Client: What is the target, and where is the site?

Consultant: It is a cupin from Bacteroides, possibly a single domain of the protein. The site spans several strands and their neighbouring loops, and the binder is a helical minibinder of 71 residues. All structures and outcomes here are computed, and none is measured.

Client: The target sequence is: MTQKVEFFKELIYNDQHVAVKVMMETQCSKEIRILFKEGQSMREHQTDFPITVQILKGSIEFGVGAAKHLLNEGDMIALDPKTPHDLLALTQSIVRLSLSKEDSVGRVLKVIE

The starting binder is: MSERERLLEMLKRYGEENGEEELVESVERLERGDDPEEWNAVGALIMVLMPSDEGERAYERLERLWEEARQ

Predicted starting complex, target first:
């Protein structure tokens, strides 16, 4: 089945918190849009699976432990499972978060074989 | 027990039943205080970890309750 979504449509920002929406979910991945107003942040957290984060518009200060990564429009960062991270929007931003639904055990075995 | 308390308890139960420790801990932090950074993390975790339909309903319910408390 073919699915299409438009990440830049219906951009509804919220003054009191970021705006999170599941844009697409397939058998292989889940694609999430996060809208930040300038100055909004997300405190340190982690997940048990790998994710990638891409800045579709704006700029984010992306923290991984003590390291800070400035991510500008178009930039992407990939995180291994259980990697603590935080985000601070330096400007109004549109962020794509992507996560894989693949069996992580099977992928690990293939890599080490 | 308030609607907010019931929702947060349901989210913790979901996390416990599915082995999602980060969700449980994040909800517990939100229970202790209404910090926007904690809310943002919980909202993202709901959308990441729960089946999309359930996650969206929980997110919308949590968002409504958060906004009502701020009136």
């Amino acid at each position: 089945m073919t699915q299409k979504v438009e990440f830049f449509k219906e951009l509804i920002y919220n003054d009191q918190h970021v705006a999170v929406k599941v844009m697409m979910e397939t058998q292989c991945s889940k694609e999430i849009r996060i809208l930040f107003k300038e100055g909004q942040s997300m405190r340190e957290h982690q997940t048990d699976f790998p994710i990638t984060v891409q800045i579709l518009k704006g700029s984010i200060e992306f923290g991984v432990g003590a390291a800070k990564h400035l991510l500008n429009e178009g930039d992407m960062i990939a995180l291994d499972p259980k990697t603590p991270h935080d985000l601070l929007a330096l400007t109004q931003s549109i962020v794509r978060l992507s996560l894989s639904k693949e069996d992580s055990v099977g992928r690990v075995l293939k890599v080490i074989e | 027990m308030s609607e907010r308390e019931r929702l947060l308890e349901m989210l913790k139960r979901y996390g416990e039943e599915n082995g999602e420790e980060e969700l449980v801990e994040s909800v517990e932090r939100l229970e202790r205080g209404d910090d926007p950074e904690e809310w943002n993390a919980v909202g993202a975790l709901i959308m990441v970890l729960m089946p999309s339909d359930e996650g969206e309903r929980a997110y919308e319910r949590l968002e409504r309750l958060w906004e009502e408390a701020r009136q």

How do they meet?

Consultant: Binder helix 3 runs past target H17, V18, S41 to R43, V20 to V22, K30 and F49. Helix 2 lies near target R43 to Q46, and helix 4 near target N14 to V20 and E25. Each candidate is made from, and compared with, the incumbent, the best design so far.

Client: Does M50D show enhanced affinity over the starting design?

Consultant: No, predicted affinity is greatly diminished. Binder M50, in a loop, hydrogen bonds through its backbone to target K30, and the candidate has no reliable placement. Aspartate keeps those backbone atoms, so the old contact does not explain the loss.

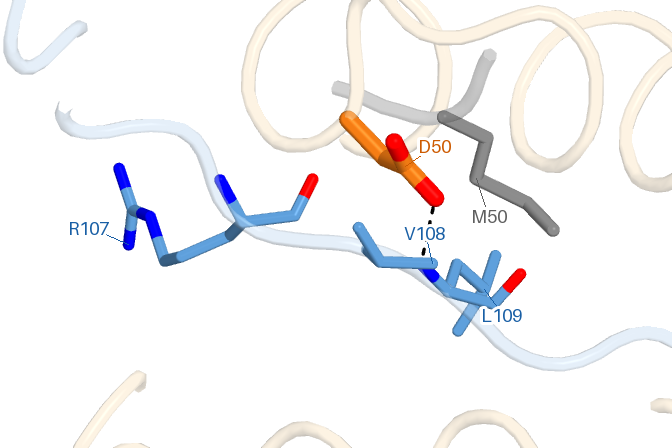
M50D near target R107, V108 and L109, with the old side chain gray, the new one orange and target residues blue. These views use one predicted model apiece and draw its polar contacts as dashes; a bond that most other predictions lack is treated as absent in the text.

Client: Does P36A make the binder stick better?

Consultant: Yes, it improves predicted binding and becomes the incumbent. Either residue in helix 3 only grazes target Q16, but binder W66 now rests against target Q16 and H17. Removing proline's rigid ring may let the helices settle differently.

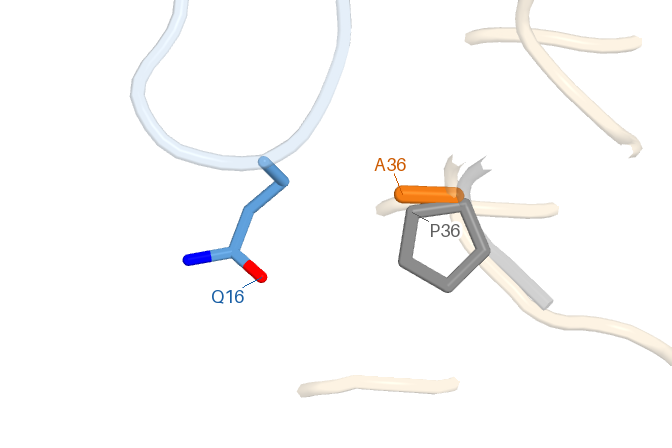
P36A beside target Q16.

Client: Characterise the binding outcome of Y59Q.

Consultant: Predicted binding is severely impaired. Binder Y59, in helix 4, lies against target V20 and hydrogen bonds to the backbone of target V18 and V20. Glutamine holds no lasting contact, and binder V48 and E67 lose contacts too. Tyrosine probably suits this strand because its ring covers a valine while its hydroxyl reaches the backbone.

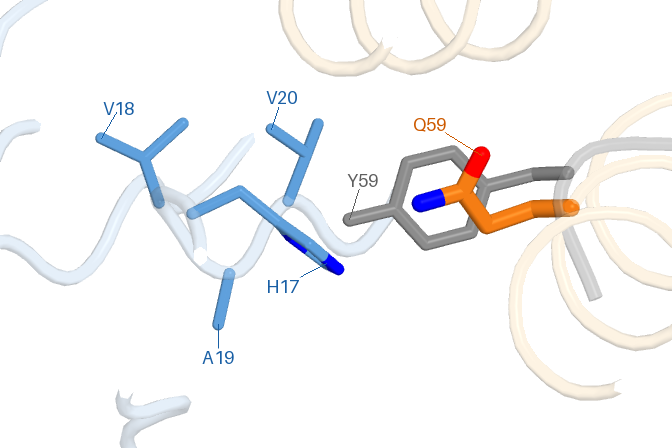
Y59Q with target H17 to V20.

Client: Does E37D+N40D show enhanced affinity?

Consultant: No, predicted affinity drops sharply, with no dependable docking. Binder E37 contacted target S41 and R43, while binder N40 hydrogen bonded to the backbone of target V18 and S41. Aspartate lacks asparagine's donor group, a plausible cause, though the substitutions are not separated.

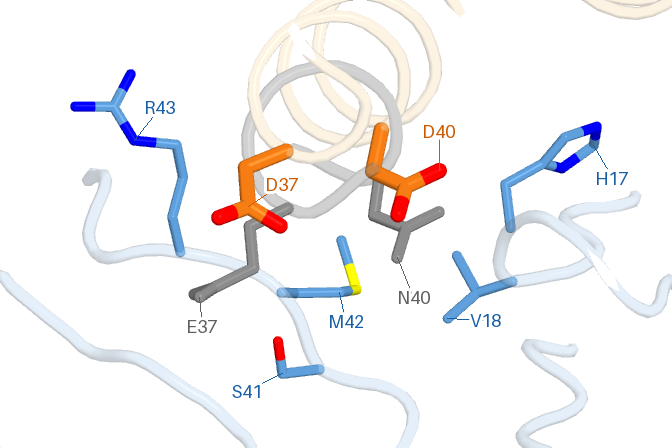
E37D+N40D with target H17, V18 and S41 to R43.

Client: Does E22T+W39Q help the binder stick?

Consultant: No, it makes predicted binding much worse, and no convincing complex emerges. Binder E22 touched target Q46, and binder W39 leaned on target H17. Losing the aromatic face beside that histidine may matter, but either substitution could be responsible.

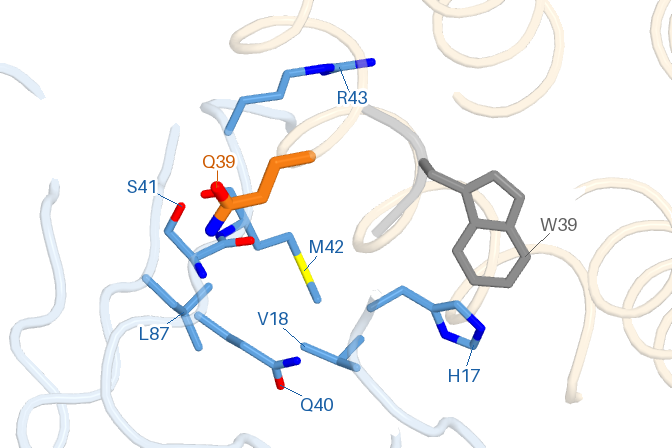
W39Q overlaid on the earlier pose, near target H17, V18 and S41 to R43.

Client: Characterise the outcome of G43R+Y59I.

Consultant: Predicted binding is heavily impaired, and the placement is uncertain. Binder G43 sat just within reach of target V20, where arginine may not fit. Isoleucine also cannot supply the side-chain hydrogen bonds of binder Y59.

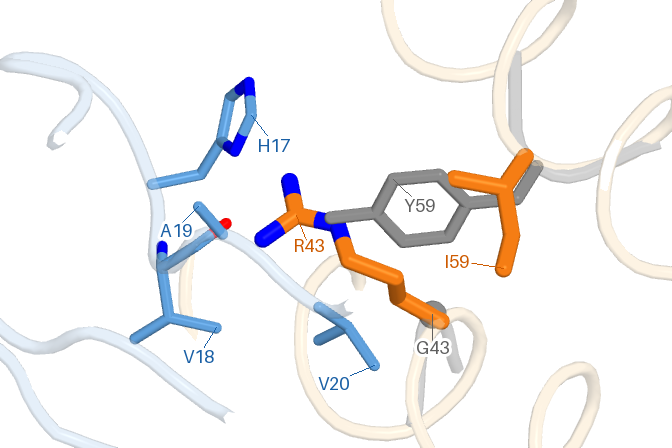
G43R+Y59I overlaid on the earlier pose, with target H17 to V20.

Client: Does E37A+E38D show enhanced affinity?

Consultant: Yes, predicted affinity is enhanced, making this the incumbent. Binder A37 gives up target S41 but keeps the backbone-to-backbone hydrogen bond with target R43, and binder D38 preserves the salt bridge to that arginine. Binder R29 gains a bond to the target E44 backbone, while binder W66 leaves target Q16. The long glutamates appear dispensable, though neither substitution can take the credit alone.

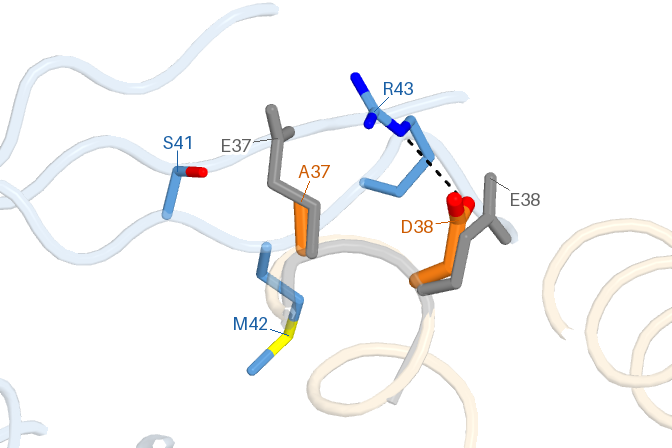
E37A+E38D with target S41, M42 and R43.

Client: Does D38N+R70K make it stick better?

Consultant: No, it makes predicted binding worse. Neutral N38 loses the salt bridge to target R43, and binder R29 loses its bond to target E44. Binder K70 touches target Q16 just as arginine did, so the missing negative charge is the likelier cause.

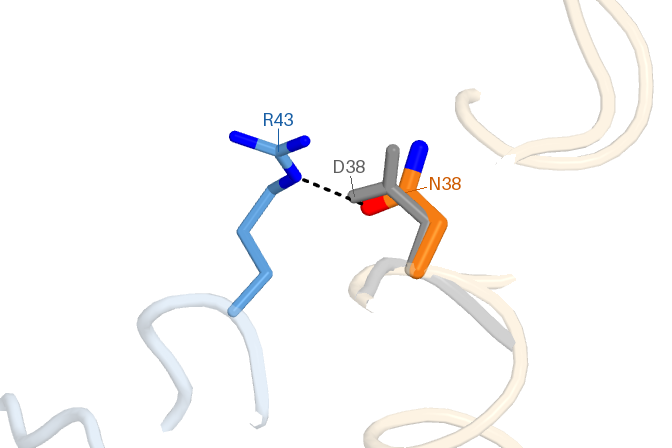
D38N beside target R43.

Client: Characterise the outcome of A37D+N40D+A44F+Y59W.

Consultant: Predicted binding is badly impaired, without a trustworthy pose. Binder N40 and Y59 both lose the groups that bonded to the target backbone. Phenylalanine may crowd target M42, which binder A44 touched, and the effect of D37 beside target R43 cannot be disentangled.

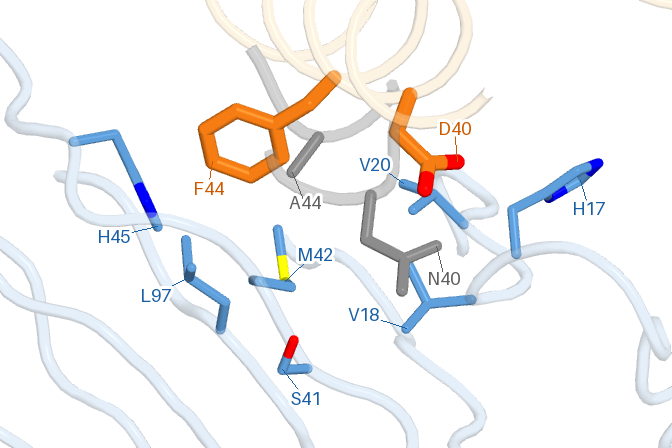
N40D and A44F among target H17, V18, V20, S41, M42 and H45.

Client: Does S26Y+L45Q+W66Q+E67H show enhanced affinity?

Consultant: No, predicted affinity is far lower. Binder Y26 and Q45 gain hydrogen bonds to the target Q46 backbone. However, binder Q66 and H67 let go of target H17, the bond to target N14 disappears, and binder A41, A44 and L49 lose packing. The new bonds apparently cannot offset these losses.

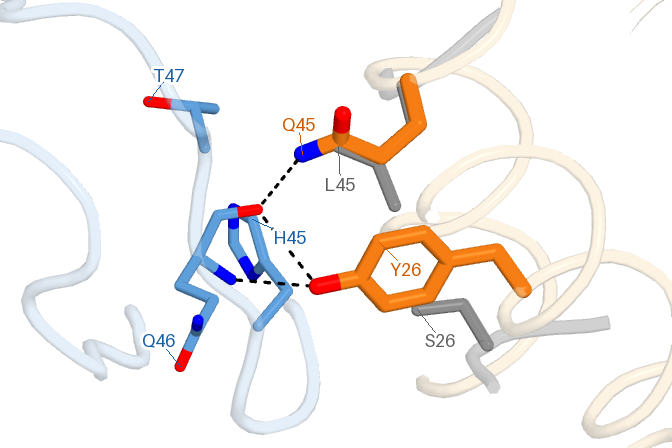
S26Y and L45Q with target H45, Q46 and T47.

Client: Does W39F+E63S help it stick?

Consultant: Yes, it improves predicted binding and becomes the incumbent. Binder F39 keeps an aromatic ring against target H17, while S63 gives up glutamate's hydrogen bond to it. Binder S52 gains contact with target V22. Smaller side chains may ease crowding around the histidine, but the contacts do not settle this.

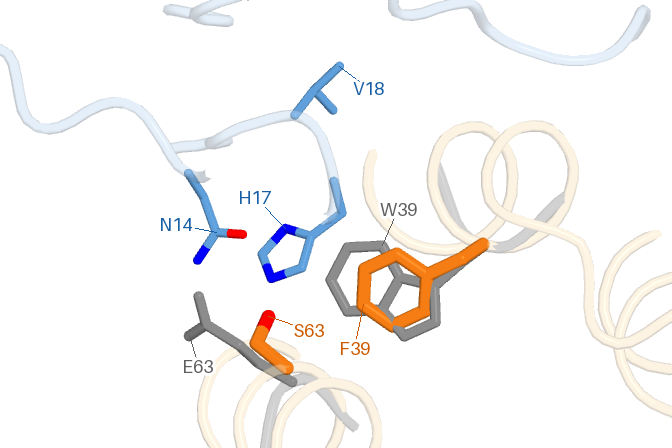
W39F+E63S with target N14, H17 and V18.

Client: Characterise the outcome of M47A.

Consultant: Predicted binding is essentially unchanged, so the incumbent stays. Binder M47 lay across target V20, K21 and V22. Alanine touches target I32 instead and keeps the backbone bond to target K30. Binder S63 gains a bond to target H17, and S52 leaves target V22. Methionine's reach seems optional.

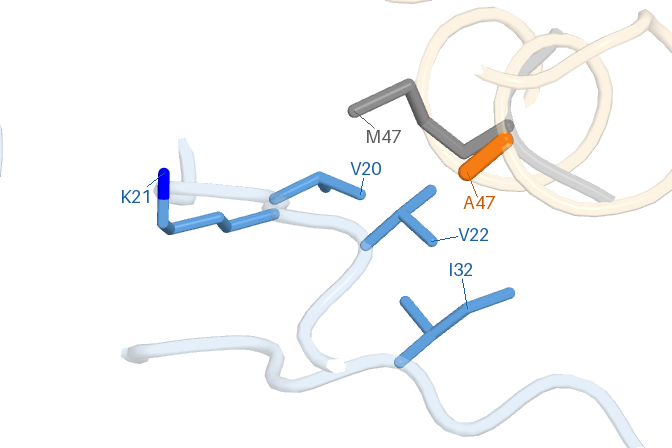
M47A with target V20, K21, V22 and I32.

Client: Does S63E+E67R show enhanced affinity?

Consultant: No, predicted affinity is diminished. Binder E63 restores its bond to target H17, but R67 loses glutamate's bonds to target N14 and H17, and binder Y59 disengages from target V20. This loop may prefer a hydrogen-bond acceptor at binder position 67, although both substitutions could contribute.

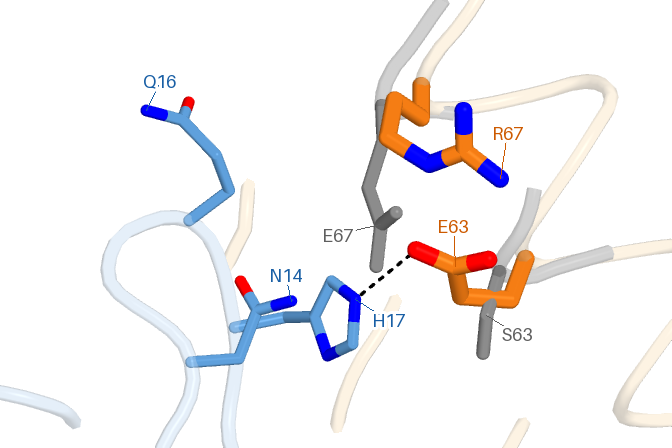
S63E+E67R with target N14, Q16 and H17.

Client: Does E22Y+R29Q+A37V+E56V make it stick better?

Consultant: No, it makes predicted binding worse. Binder Y22 spreads over target Q46, T47, D48 and K82, and V37 adds contact with target S41. Yet binder Q29 loses the bond to target E44, V56 leaves target V22, and binder D35 loses a salt bridge to target R43. Those polar links may be worth more than the added surface.

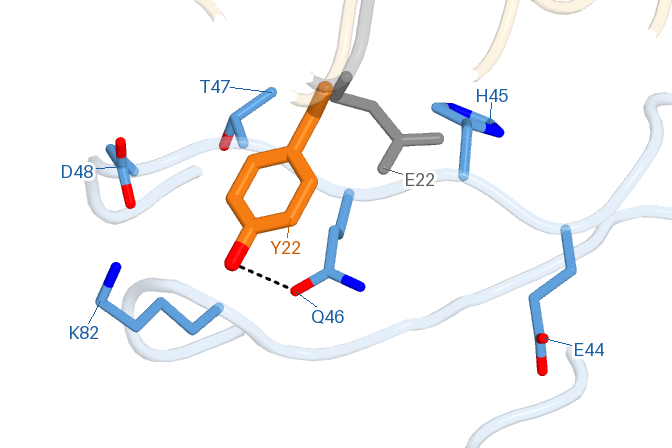
E22Y with target E44 to D48 and K82.

Client: Characterise the outcome of A41V+L45Q+V48A+R70N.

Consultant: Predicted binding is improved, and this becomes the incumbent. Binder V41 adds target M42 to its contacts with target R43 and H45, as binder N40 and A44 withdraw from that methionine. Binder A48 leaves target F49 but retains target K30 and L99. Binder Q45 and N70 only skim the surface, while W66 gains a bond to the target Q16 backbone. Valine may fill its space better, but no substitution is isolated.

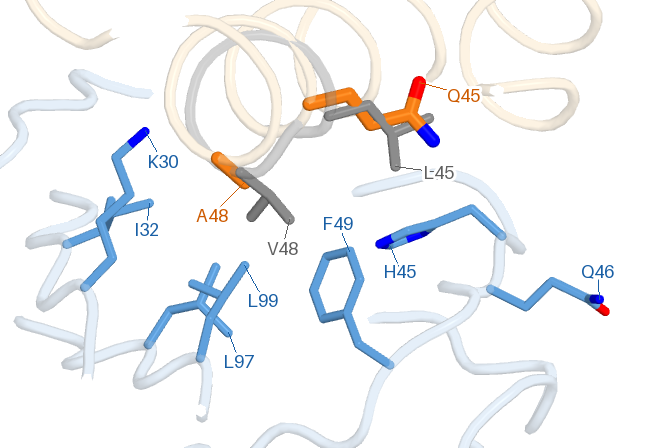
V48A and L45Q with target K30, H45, Q46, F49 and L99.

Client: Does F39Y show enhanced affinity?

Consultant: No, predicted affinity is greatly diminished. Binder F39 rested on target H17, whereas Y39 hydrogen bonds to target D48 in a different pose. Since tryptophan is also accommodated here, the trouble may be the hydroxyl's position more than size.

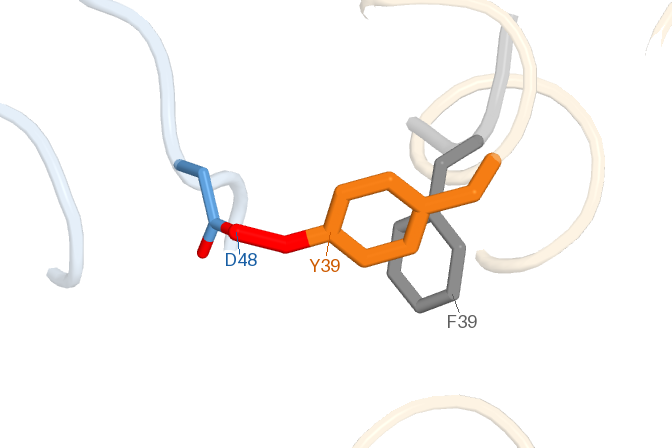
F39Y and target D48, with the old binder overlaid on the candidate's pose.

Client: Does A37L+W66S help it stick?

Consultant: No, it makes predicted binding far worse, and the binder docks differently. Binder position 37 leaves target R43 for a patch around target K30, F49 and L99. Binder position 66 swaps the target Q16 backbone for target D48. An exposed leucine may favor the other patch, or losing tryptophan may loosen the original fit.

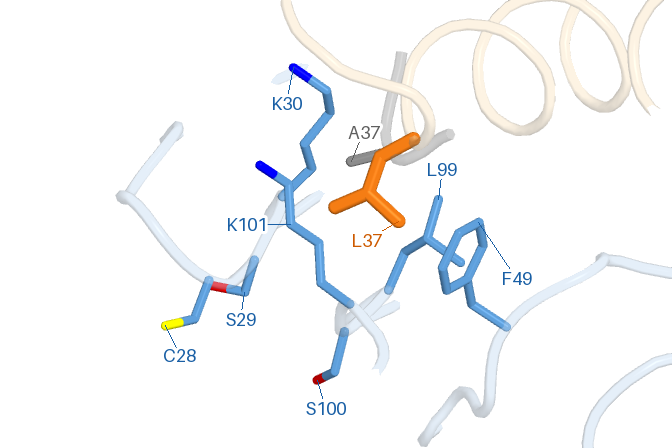
A37L near target K30, F49 and L99, with the old binder overlaid on the candidate's pose.

Client: Characterise the outcome of M47F+S63H.

Consultant: Predicted binding is strongly impaired. Binder F47 still touches target V20 and V22, and H63 meets target H17. But binder Y59 loses its bonds to the target backbone, and binder A48 loses target K30. The bulkier rings may prop the helices away from the strands.

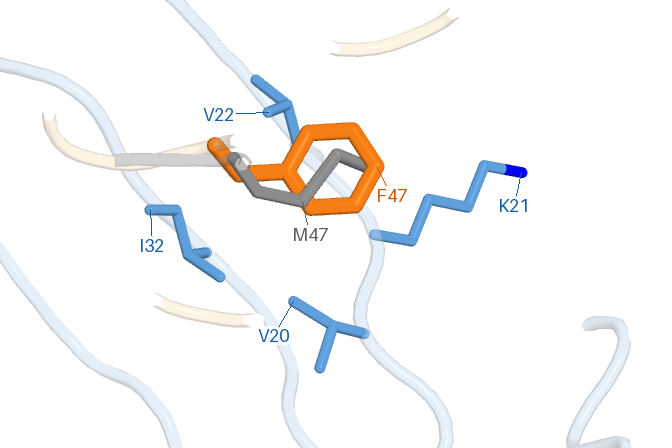
M47F with target V20, K21, V22 and I32.

Client: Does D35E+A37F+D38W+N70L show enhanced affinity?

Consultant: No, predicted affinity falls steeply, in an altered pose. The salt bridges from binder D35 and D38 to target R43 vanish. Binder F37 and W38 gather around target K30, and L70 drifts from target Q16 toward D48. Trading charge for hydrophobic bulk probably removes what held this end in place.

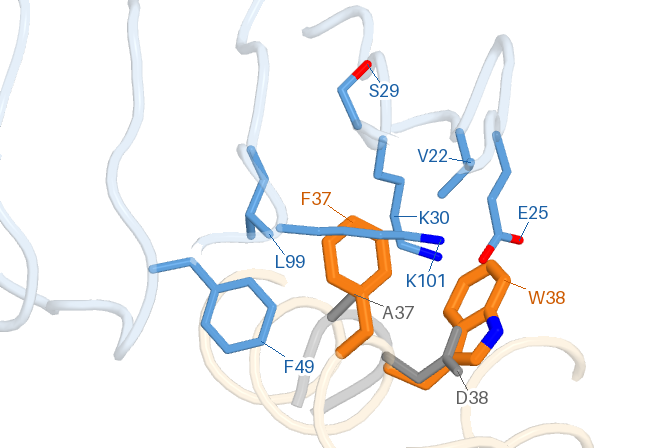
A37F and D38W near target V22, K30, F49 and L99, with the old binder overlaid on the candidate's pose.

Client: Which design is best overall?

Consultant: The one carrying P36A+E37A+E38D+W39F+A41V+L45Q+V48A+E63S+R70N. It is predicted to bind far better than the start, with a confidently modelled interface.

Its sequence is: MSERERLLEMLKRYGEENGEEELVESVERLERGDDAADFNVVGAQIMALMPSDEGERAYERLSRLWEEANQ

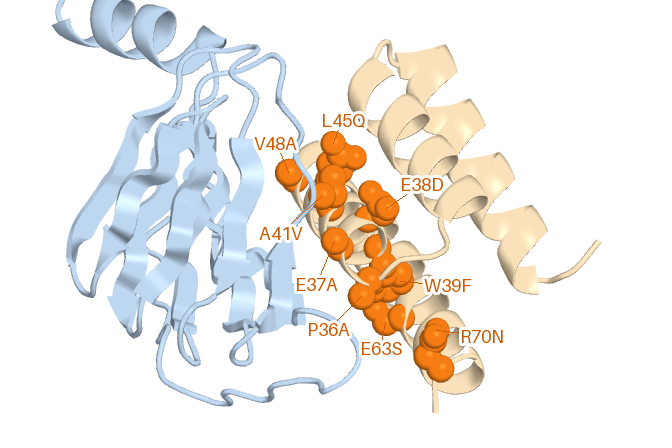
The final complex, with the target pale blue, the binder pale orange and side chains that differ from the start as orange spheres.

Client: What does this target want from a binder?

Consultant: The predictions favor hydrogen bonds to its exposed backbone, from binder Y59 to target V18 and V20, and from binder N40 to target V18 and S41. Around target R43 they favor acids at binder positions 35 and 38, alanine at 37 and a compact hydrophobic residue at 41. The target N14 to H17 loop suits binder F39, W66 and E67. The binder backbone at 47, 48 and 50 should stay within reach of target K30, with alanine sufficient at 47 and 48.

They disfavor glutamine at 59, tyrosine at 39 and aspartate at 50, each tested alone. With less certainty, since these come in combinations, avoid aspartate at 40, losing the acid at 38 or 67, and bulky residues at 37, 43, 44 or 47. In these models, extra contacts do not pay when they come at the expense of the existing hydrogen bonds and salt bridges.